Biochemist: Which surface of the target does this nanobody cover? The target is an HNH endonuclease from Aeromicrobium, possibly just one domain.

Target: MSTTSRFSEETRAVILARAGYCCELCGRSSRIWSGWSVHHRRPARMGGDRRPETRGAANGVLLCGSGVDGCHGWIESHPAEARGKGLILRRDEIPAEVVVELKRGAVLLDDRGGFELAA

Starting nanobody: EVQLLESGGGLVQPGGSLRLSCAASGRTGSILLMGWFRQAPGKGREFVATILRKSGSTYYGDSVKGRFTISRDNSKNTAYLQMNSLRAEDTAVYYCAAATEEESESSGDPISFYWGQGTQVTVSS

Predicted starting complex, target first:
């Protein structure tokens, strides 16, 4: 585990606010579902990733599930499809520059908790 | 294991004000942030406001910026939503929500959510 790659409390708050406390991939409401995670689109490497965008809000997506169920579990078991949706990024990709396909549509996320429709 | 109890809803005329309260009980020390959401009949749930427990930083939905103010009293584990300049479109059930941080030894950044039962706000002439 690398604590240098964790989202700060502030960044988690803006991601949760952007998401409206709902899963950003399927839209599932947090009122009905218990087990949630903030997913890093560009994962930290062993030893962490010190680049600032790793901890930025554009790199985070609120998902239902805990890695074995829900949308988080889906990403873990379907990496090729998740990459095609922009939910898993390569090391050289900048999260704010890569379109992600969410329930709200195809969007570009920014590091301040905002987004804009890409198409 | 956090319980949330909302209060302060009611009927108010356009242009009026209301203050909602949300008291948290149980394992309140793990709360990262508290917030408010609303749901009007036939519509989806809309984010209203959130406030961070430690820093006090605040975030608002676009439809309420400048009219609503979220605040909190940490000694009472209570969040408040001051709603001013109310309009008919603010009519909704308002839900308090809290997010808690799970143990850091878990992989990823796990989050738990807790919701109140909701309080009705009606803005009508």
């Amino acid at each position: 585990m690398s604590t240098t790659s964790r989202f700060s409390e502030e960044t988690r708050a803006v991601i949760l606010a952007r998401a409206g406390y709902c899963c950003e991939l399927c839209g599932r409401s947090s009122r009905i579902w218990s087990g949630w995670s903030v997913h890093h689109r560009r994962p930290a490497r062993m030893g962490g990733d010190r680049r600032p965008e790793t901890r930025g809000a554009a790199n985070g997506v609120l998902l239902c599930g805990s890695g074995v169920d829900g949308c988080h579990g889906w990403i873990e078991s379907h990496p090729a499809e998740a990459r095609g949706k922009g939910l898993i990024l390569r090391r050289d990709e900048i999260p704010a520059e890569v379109v992600v396909e969410l329930k709200r549509g195809a969007v570009l996320l920014d590091d301040r908790g905002g987004f804009e429709l890409a198409a | 294991e956090v319980q949330l109890l909302e209060s302060g809803g009611g009927l108010v005329q356009p242009g009026g004000s209301l203050r909602l309260s949300c008291a948290a009980s149980g394992r309140t020390g793990s709360i990262l942030l508290m917030g408010w959401f609303r749901q009007a009949p036939g519509k989806g749930r809309e984010f209203v406001a959130t406030i961070l427990r430690k820093s006090g930083s605040t975030y608002y939905g676009d439809s309420v910026k400048g009219r609503f103010t979220i605040s909190r009293d940490n000694s009472k584990n209570t969040a408040y939503l001051q709603m001013n300049s109310l309009r008919a479109e603010d009519t909704a059930v308002y839900y308090c929500a809290a997010a808690t941080e799970e143990e850091s030894e878990s992989s990823g950044d796990p989050i738990s959510f807790y919701w109140g039962q909701g309080t009705q706000v009606t803005v009508s002439s």

Structural biologist: It covers the target's helix from E9 to A17, a hydrophobic patch around L16, Y21 and W36, and the strand edge through V38. Both chains are numbered sequentially, without an antibody scheme. All structures and binding outcomes here are computed, not measured.

Biochemist: Taking the start as our reference, is binding gained or reduced with L to V at position 52?

Structural biologist: Gained, by prediction, so this mutant becomes the reference. In CDR2, leucine rests against the target's E9, E10 and A13, which valine only grazes. The smaller side chain may make room for binder S55, which now hydrogen-bonds to E10.

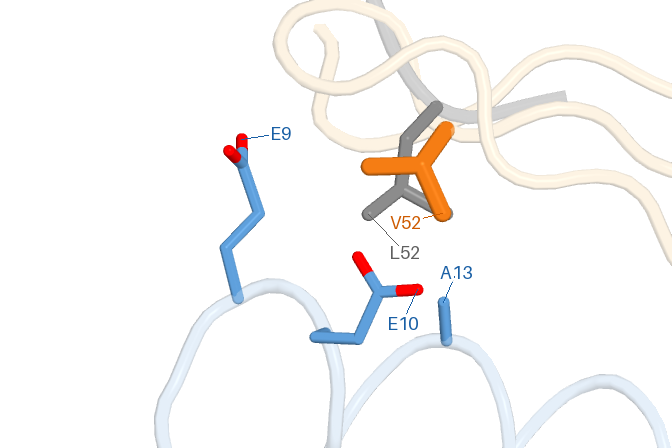
L to V at position 52 beside E9, E10 and A13, with the old side chain gray, the new one orange and target residues blue. Dashes in these pictures mark polar contacts in a single prediction; the description keeps to bonds found in a majority of the models.

Biochemist: Does L to F at position 32, with E to G at 103 and G to S at 108, bind more tightly or loosely?

Structural biologist: More tightly, in the model, and all three stay. CDR1's F32 keeps leucine's contacts with target E9 and R12 and adds L16. G103 and S108 touch only lightly, but neighbouring CDR3 residues gain hydrogen bonds to target H40. Either region could be responsible.

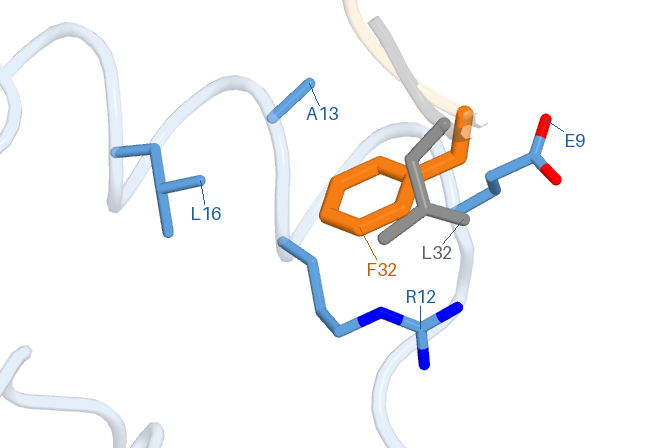
L to F at position 32, with target E9, R12, A13 and L16.

Biochemist: Predict how K to S at position 54 and P to Y at 110 affect complex formation.

Structural biologist: It is predicted to be favoured, so both carry forward. Where lysine leans on target E9, serine forms a hydrogen bond. Proline hardly reaches the target, whereas Y110 lies against its S37, S66 and H72, plausibly filling unused space.

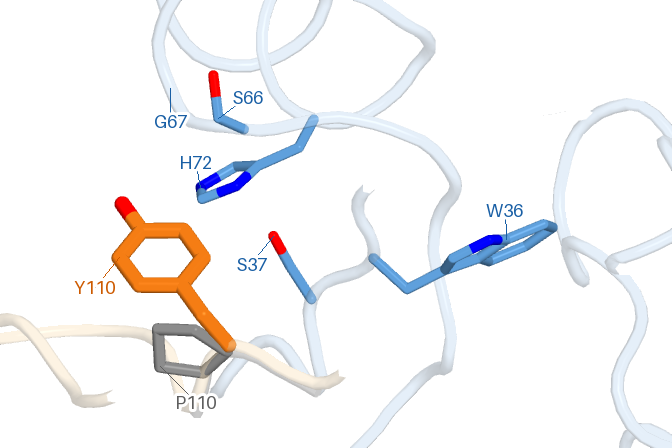
P to Y at position 110, with target W36, S37, S66, G67 and H72.

Biochemist: How would S to G at position 104, I to E at 111 and F to Y at 113 change the interaction?

Structural biologist: They are expected to weaken it greatly, so the reference stands. E111 gains a salt bridge to target R12 but gives up isoleucine's packing with L16, W36 and V38. Y113 loses target Y21 and S30, and G104 a faint touch on R6. Polar groups probably suit this hydrophobic patch poorly.

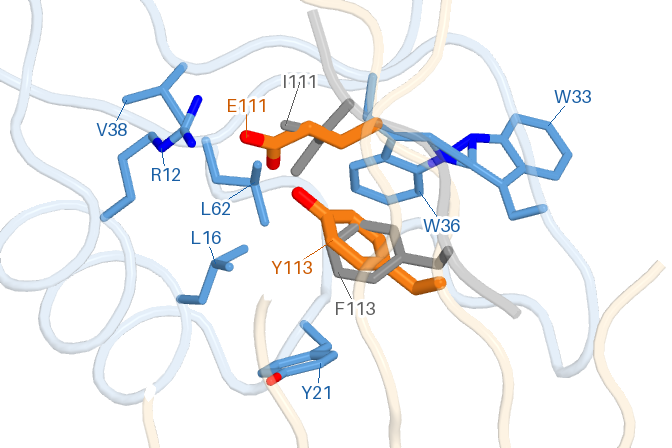
F to Y at position 113 and I to E at 111, with target R12, L16, Y21, W36, V38 and L62.

Biochemist: What is your verdict on G to Y at position 35, Y to N at 59 and Y to W at 110?

Structural biologist: Unfavourable; predicted binding falls, and they are dropped. Y35 meets target Y21 more fully than glycine, but binder L33 loses L16 and Y21, suggesting crowding. N59 forfeits tyrosine's contacts with target E10 and V14, and the bulkier W110 only skims the surface.

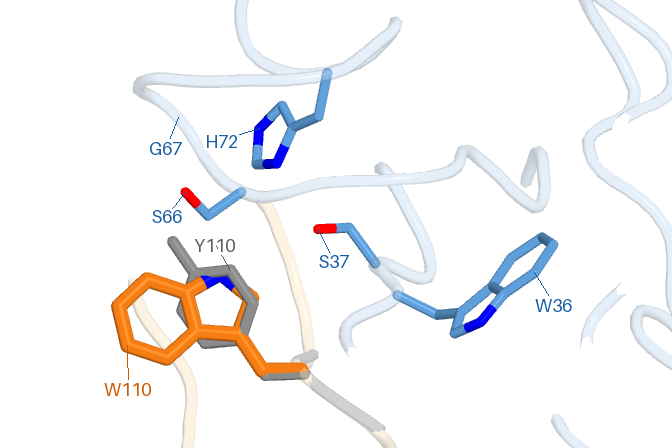
Y to W at position 110, with target W36, S37, S66, G67 and H72.

Biochemist: Is binding gained or reduced with F to V at position 32 and S to V at 55?

Structural biologist: Reduced, the prediction says, so neither stays. V32 seems too short, losing target R12 and L16 and scarcely reaching E9. V55 touches target E10 but has no hydroxyl to preserve serine's hydrogen bond.

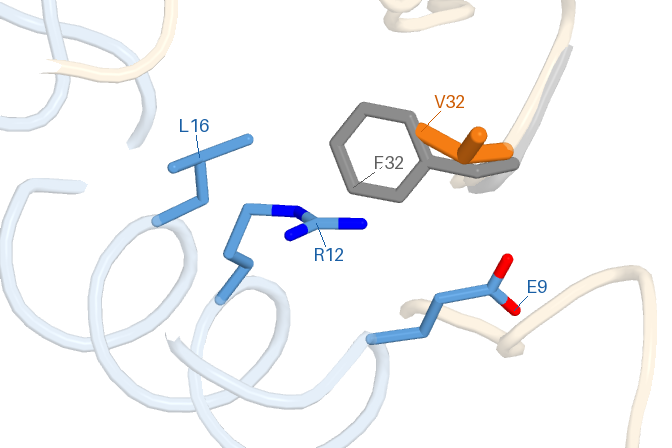
F to V at position 32, with target E9, R12 and L16.

Biochemist: Is binding tighter or looser with R to L at position 53, A to M at 99 and S to N at 107?

Structural biologist: Tighter, as modelled, making this the reference. Position 53 has no lasting contact either way. Alanine only brushes target L16, while M99 reaches Y21. N107 keeps the backbone pairing with target H40 and adds hydrogen bonds to H39 and E76, plus contact with P43. The longer side chains may both contribute.

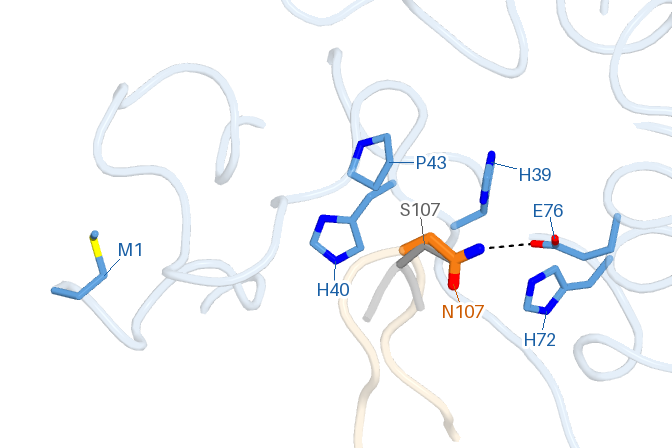
S to N at position 107, with target H39, H40, P43 and E76.

Biochemist: What do T to I at position 50 and E to Y at 101 do to complex formation?

Structural biologist: They are predicted to disfavour it and are discarded. I50 trades a hydrogen bond to target Y21 for contact with A13. Y101 lies against target R12, but being neutral cannot keep glutamate's salt bridges to R6 and R12. These polar losses probably outweigh the new packing.

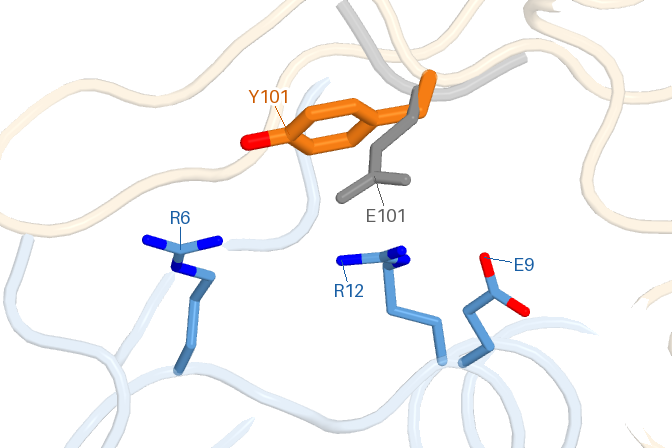
E to Y at position 101, with target R6, E9 and R12.

Biochemist: How would G to S at position 29, M to V at 99 and E to D at 101 change things?

Structural biologist: They should strengthen binding, by prediction, and join the reference. The shorter D101 keeps both salt bridges without glutamate's closeness to target E9, presumably easing repulsion. V99 adds target L16 to methionine's Y21 contact. Position 29 makes no lasting contact before or after.

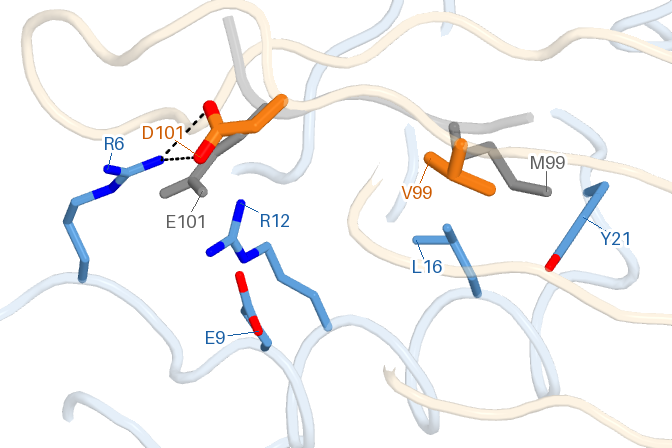
E to D at position 101 and M to V at 99, with target R6, E9, R12, L16 and Y21.

Biochemist: Your verdict on S to H at position 104?

Structural biologist: Neutral; computed binding is about flat, so serine stays. Histidine keeps the contact with target R6 and adds M1, but a chain terminus is often mobile and may offer little grip.

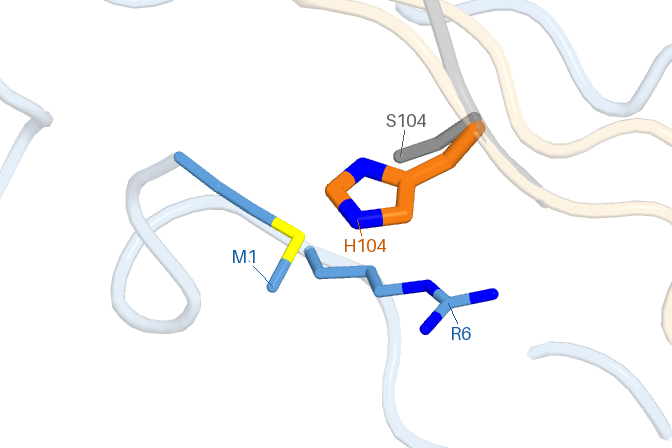
S to H at position 104, with target M1 and R6.

Biochemist: Is binding gained or reduced with L to F at position 33?

Structural biologist: Sharply reduced in the prediction, so leucine remains. The ring adds target L16 to the existing A13 contact, yet binder F47, V52 and A97 lose A17, E9 and Y21 respectively. I infer that its bulk wedges the surfaces apart.

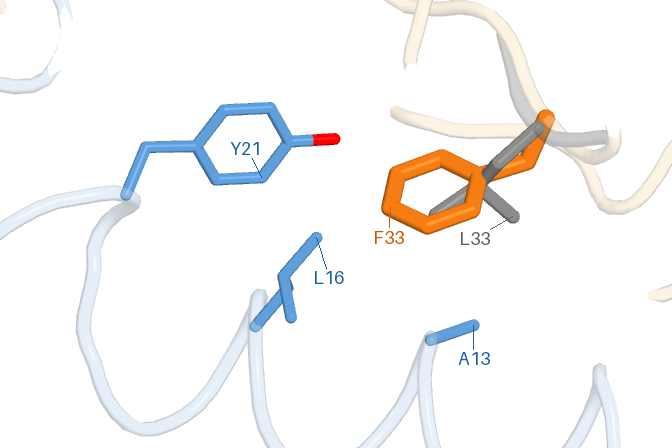
L to F at position 33, with target A13, L16 and Y21.

Biochemist: Tighter or looser with G to Y at position 103, S to T at 104 and Y to L at 110?

Structural biologist: Neither; modelled binding is similar, and the reference holds. Y103 grazes target S66 rather than R6, T104 shifts from R6 to M1, and L110 keeps S66 but loses S37 and H72. A new hydrogen bond from binder E105 to the target's G67 backbone may compensate.

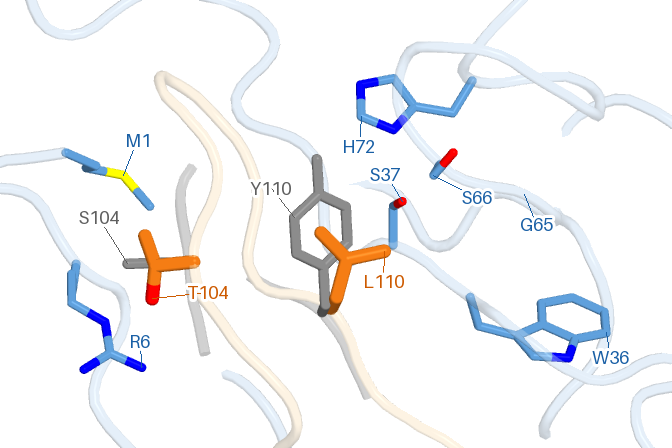
Y to L at position 110 and S to T at 104, with target M1, R6, S37, S66 and H72.

Biochemist: Predict the effect of F to N at position 32 on complex formation.

Structural biologist: It is predicted to be essentially unaffected, so phenylalanine stays. Asparagine hydrogen-bonds to target E9 and R12, which the ring lies against, and nearby salt bridges reshuffle. Apparently either chemistry serves if it reaches these residues, which valine hardly does.

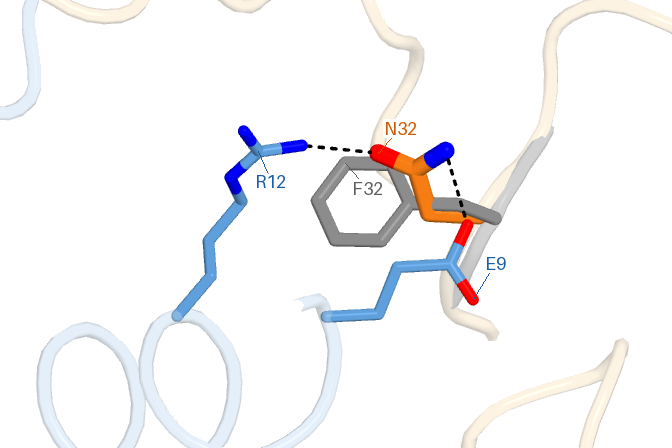
F to N at position 32, with target E9 and R12.

Biochemist: How would V to P at position 52, Y to F at 59 and F to L at 113 change the interaction?

Structural biologist: They are expected to weaken it, and none is kept. P52 moves from target E9 and E10 to A13, while F59 preserves tyrosine's contacts with A13 and V14. L113 retains target Y21 and W36 but loses L16, S30 and L62, so underfilling that patch is a plausible cause.

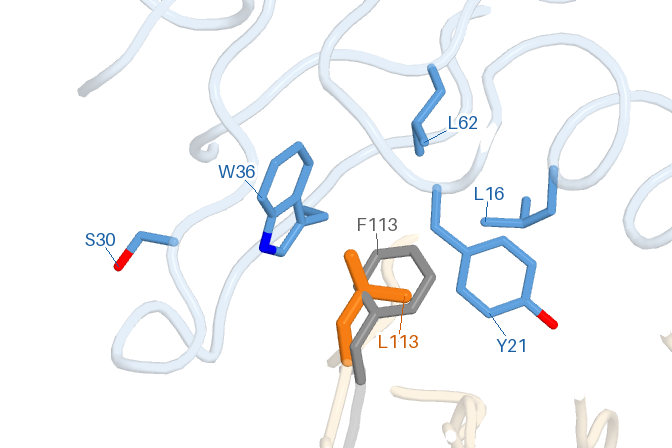
F to L at position 113, with target L16, Y21, S30, W36 and L62.

Biochemist: What verdict for S to D at position 108 with I to M at 111?

Structural biologist: Unfavourable; predicted binding drops, and the reference stands. D108 keeps serine's hydrogen bond to target H72 and adds bonds to H39 and H40, but brings negative charge near E76. M111 keeps isoleucine's contacts and adds target V38. Repulsion or methionine's flexibility might cost, though the contacts don't settle it.

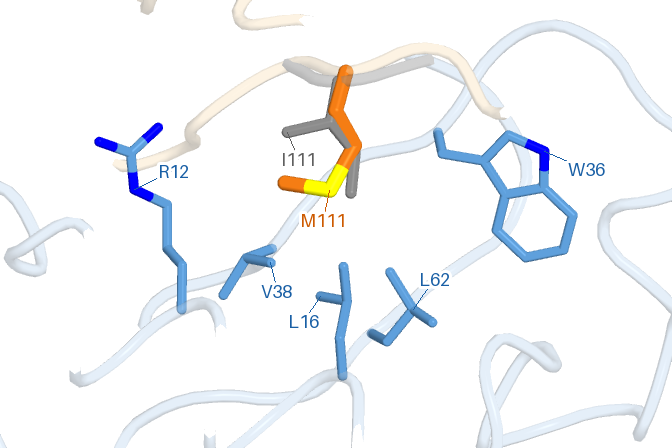
I to M at position 111, with target R12, L16, W36, V38 and L62.

Biochemist: Which design is best overall?

Structural biologist: The reference that acquires S29, V99 and D101. It is predicted to bind far better than the start, with a confidently modelled interface.

Final nanobody: EVQLLESGGGLVQPGGSLRLSCAASGRTSSIFLMGWFRQAPGKGREFVATIVLSSGSTYYGDSVKGRFTISRDNSKNTAYLQMNSLRAEDTAVYYCAAVTDEGSESNSDYISFYWGQGTQVTVSS

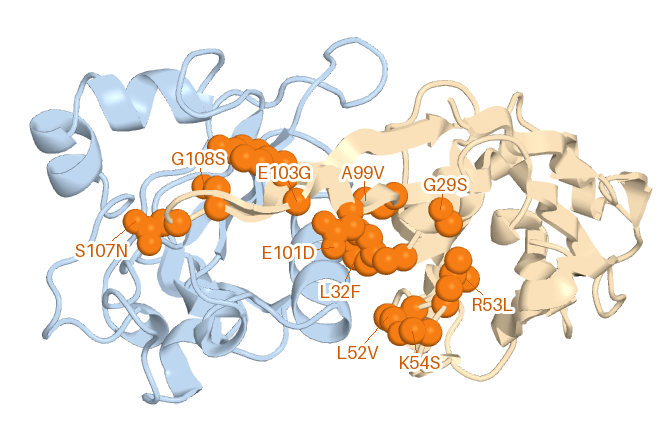
The final complex, with the target pale blue, the binder pale orange and side chains differing from the start as orange spheres.

Biochemist: So what does this target want from a binder?

Structural biologist: The predictions favour hydrophobic V99, I111 and F113 over the target's L16, Y21 and W36 patch, flanked by framework F37 and W115. CDR3 pairs its backbone with target W36, V38 and H40, supported by polar N107 and S108, and a short acid at binder position 101 meets R6 and R12. Along the target helix, they favour valine at binder position 52, hydrogen-bonding serines at 54 and 55, an aromatic at 59, and phenylalanine or asparagine at 32.

They argue most clearly against enlarging binder L33 to phenylalanine. More tentatively, since those mutations come in groups, avoid charge at 111, a smaller or more polar residue at 113, a neutral one at 101, and an acid facing target E76.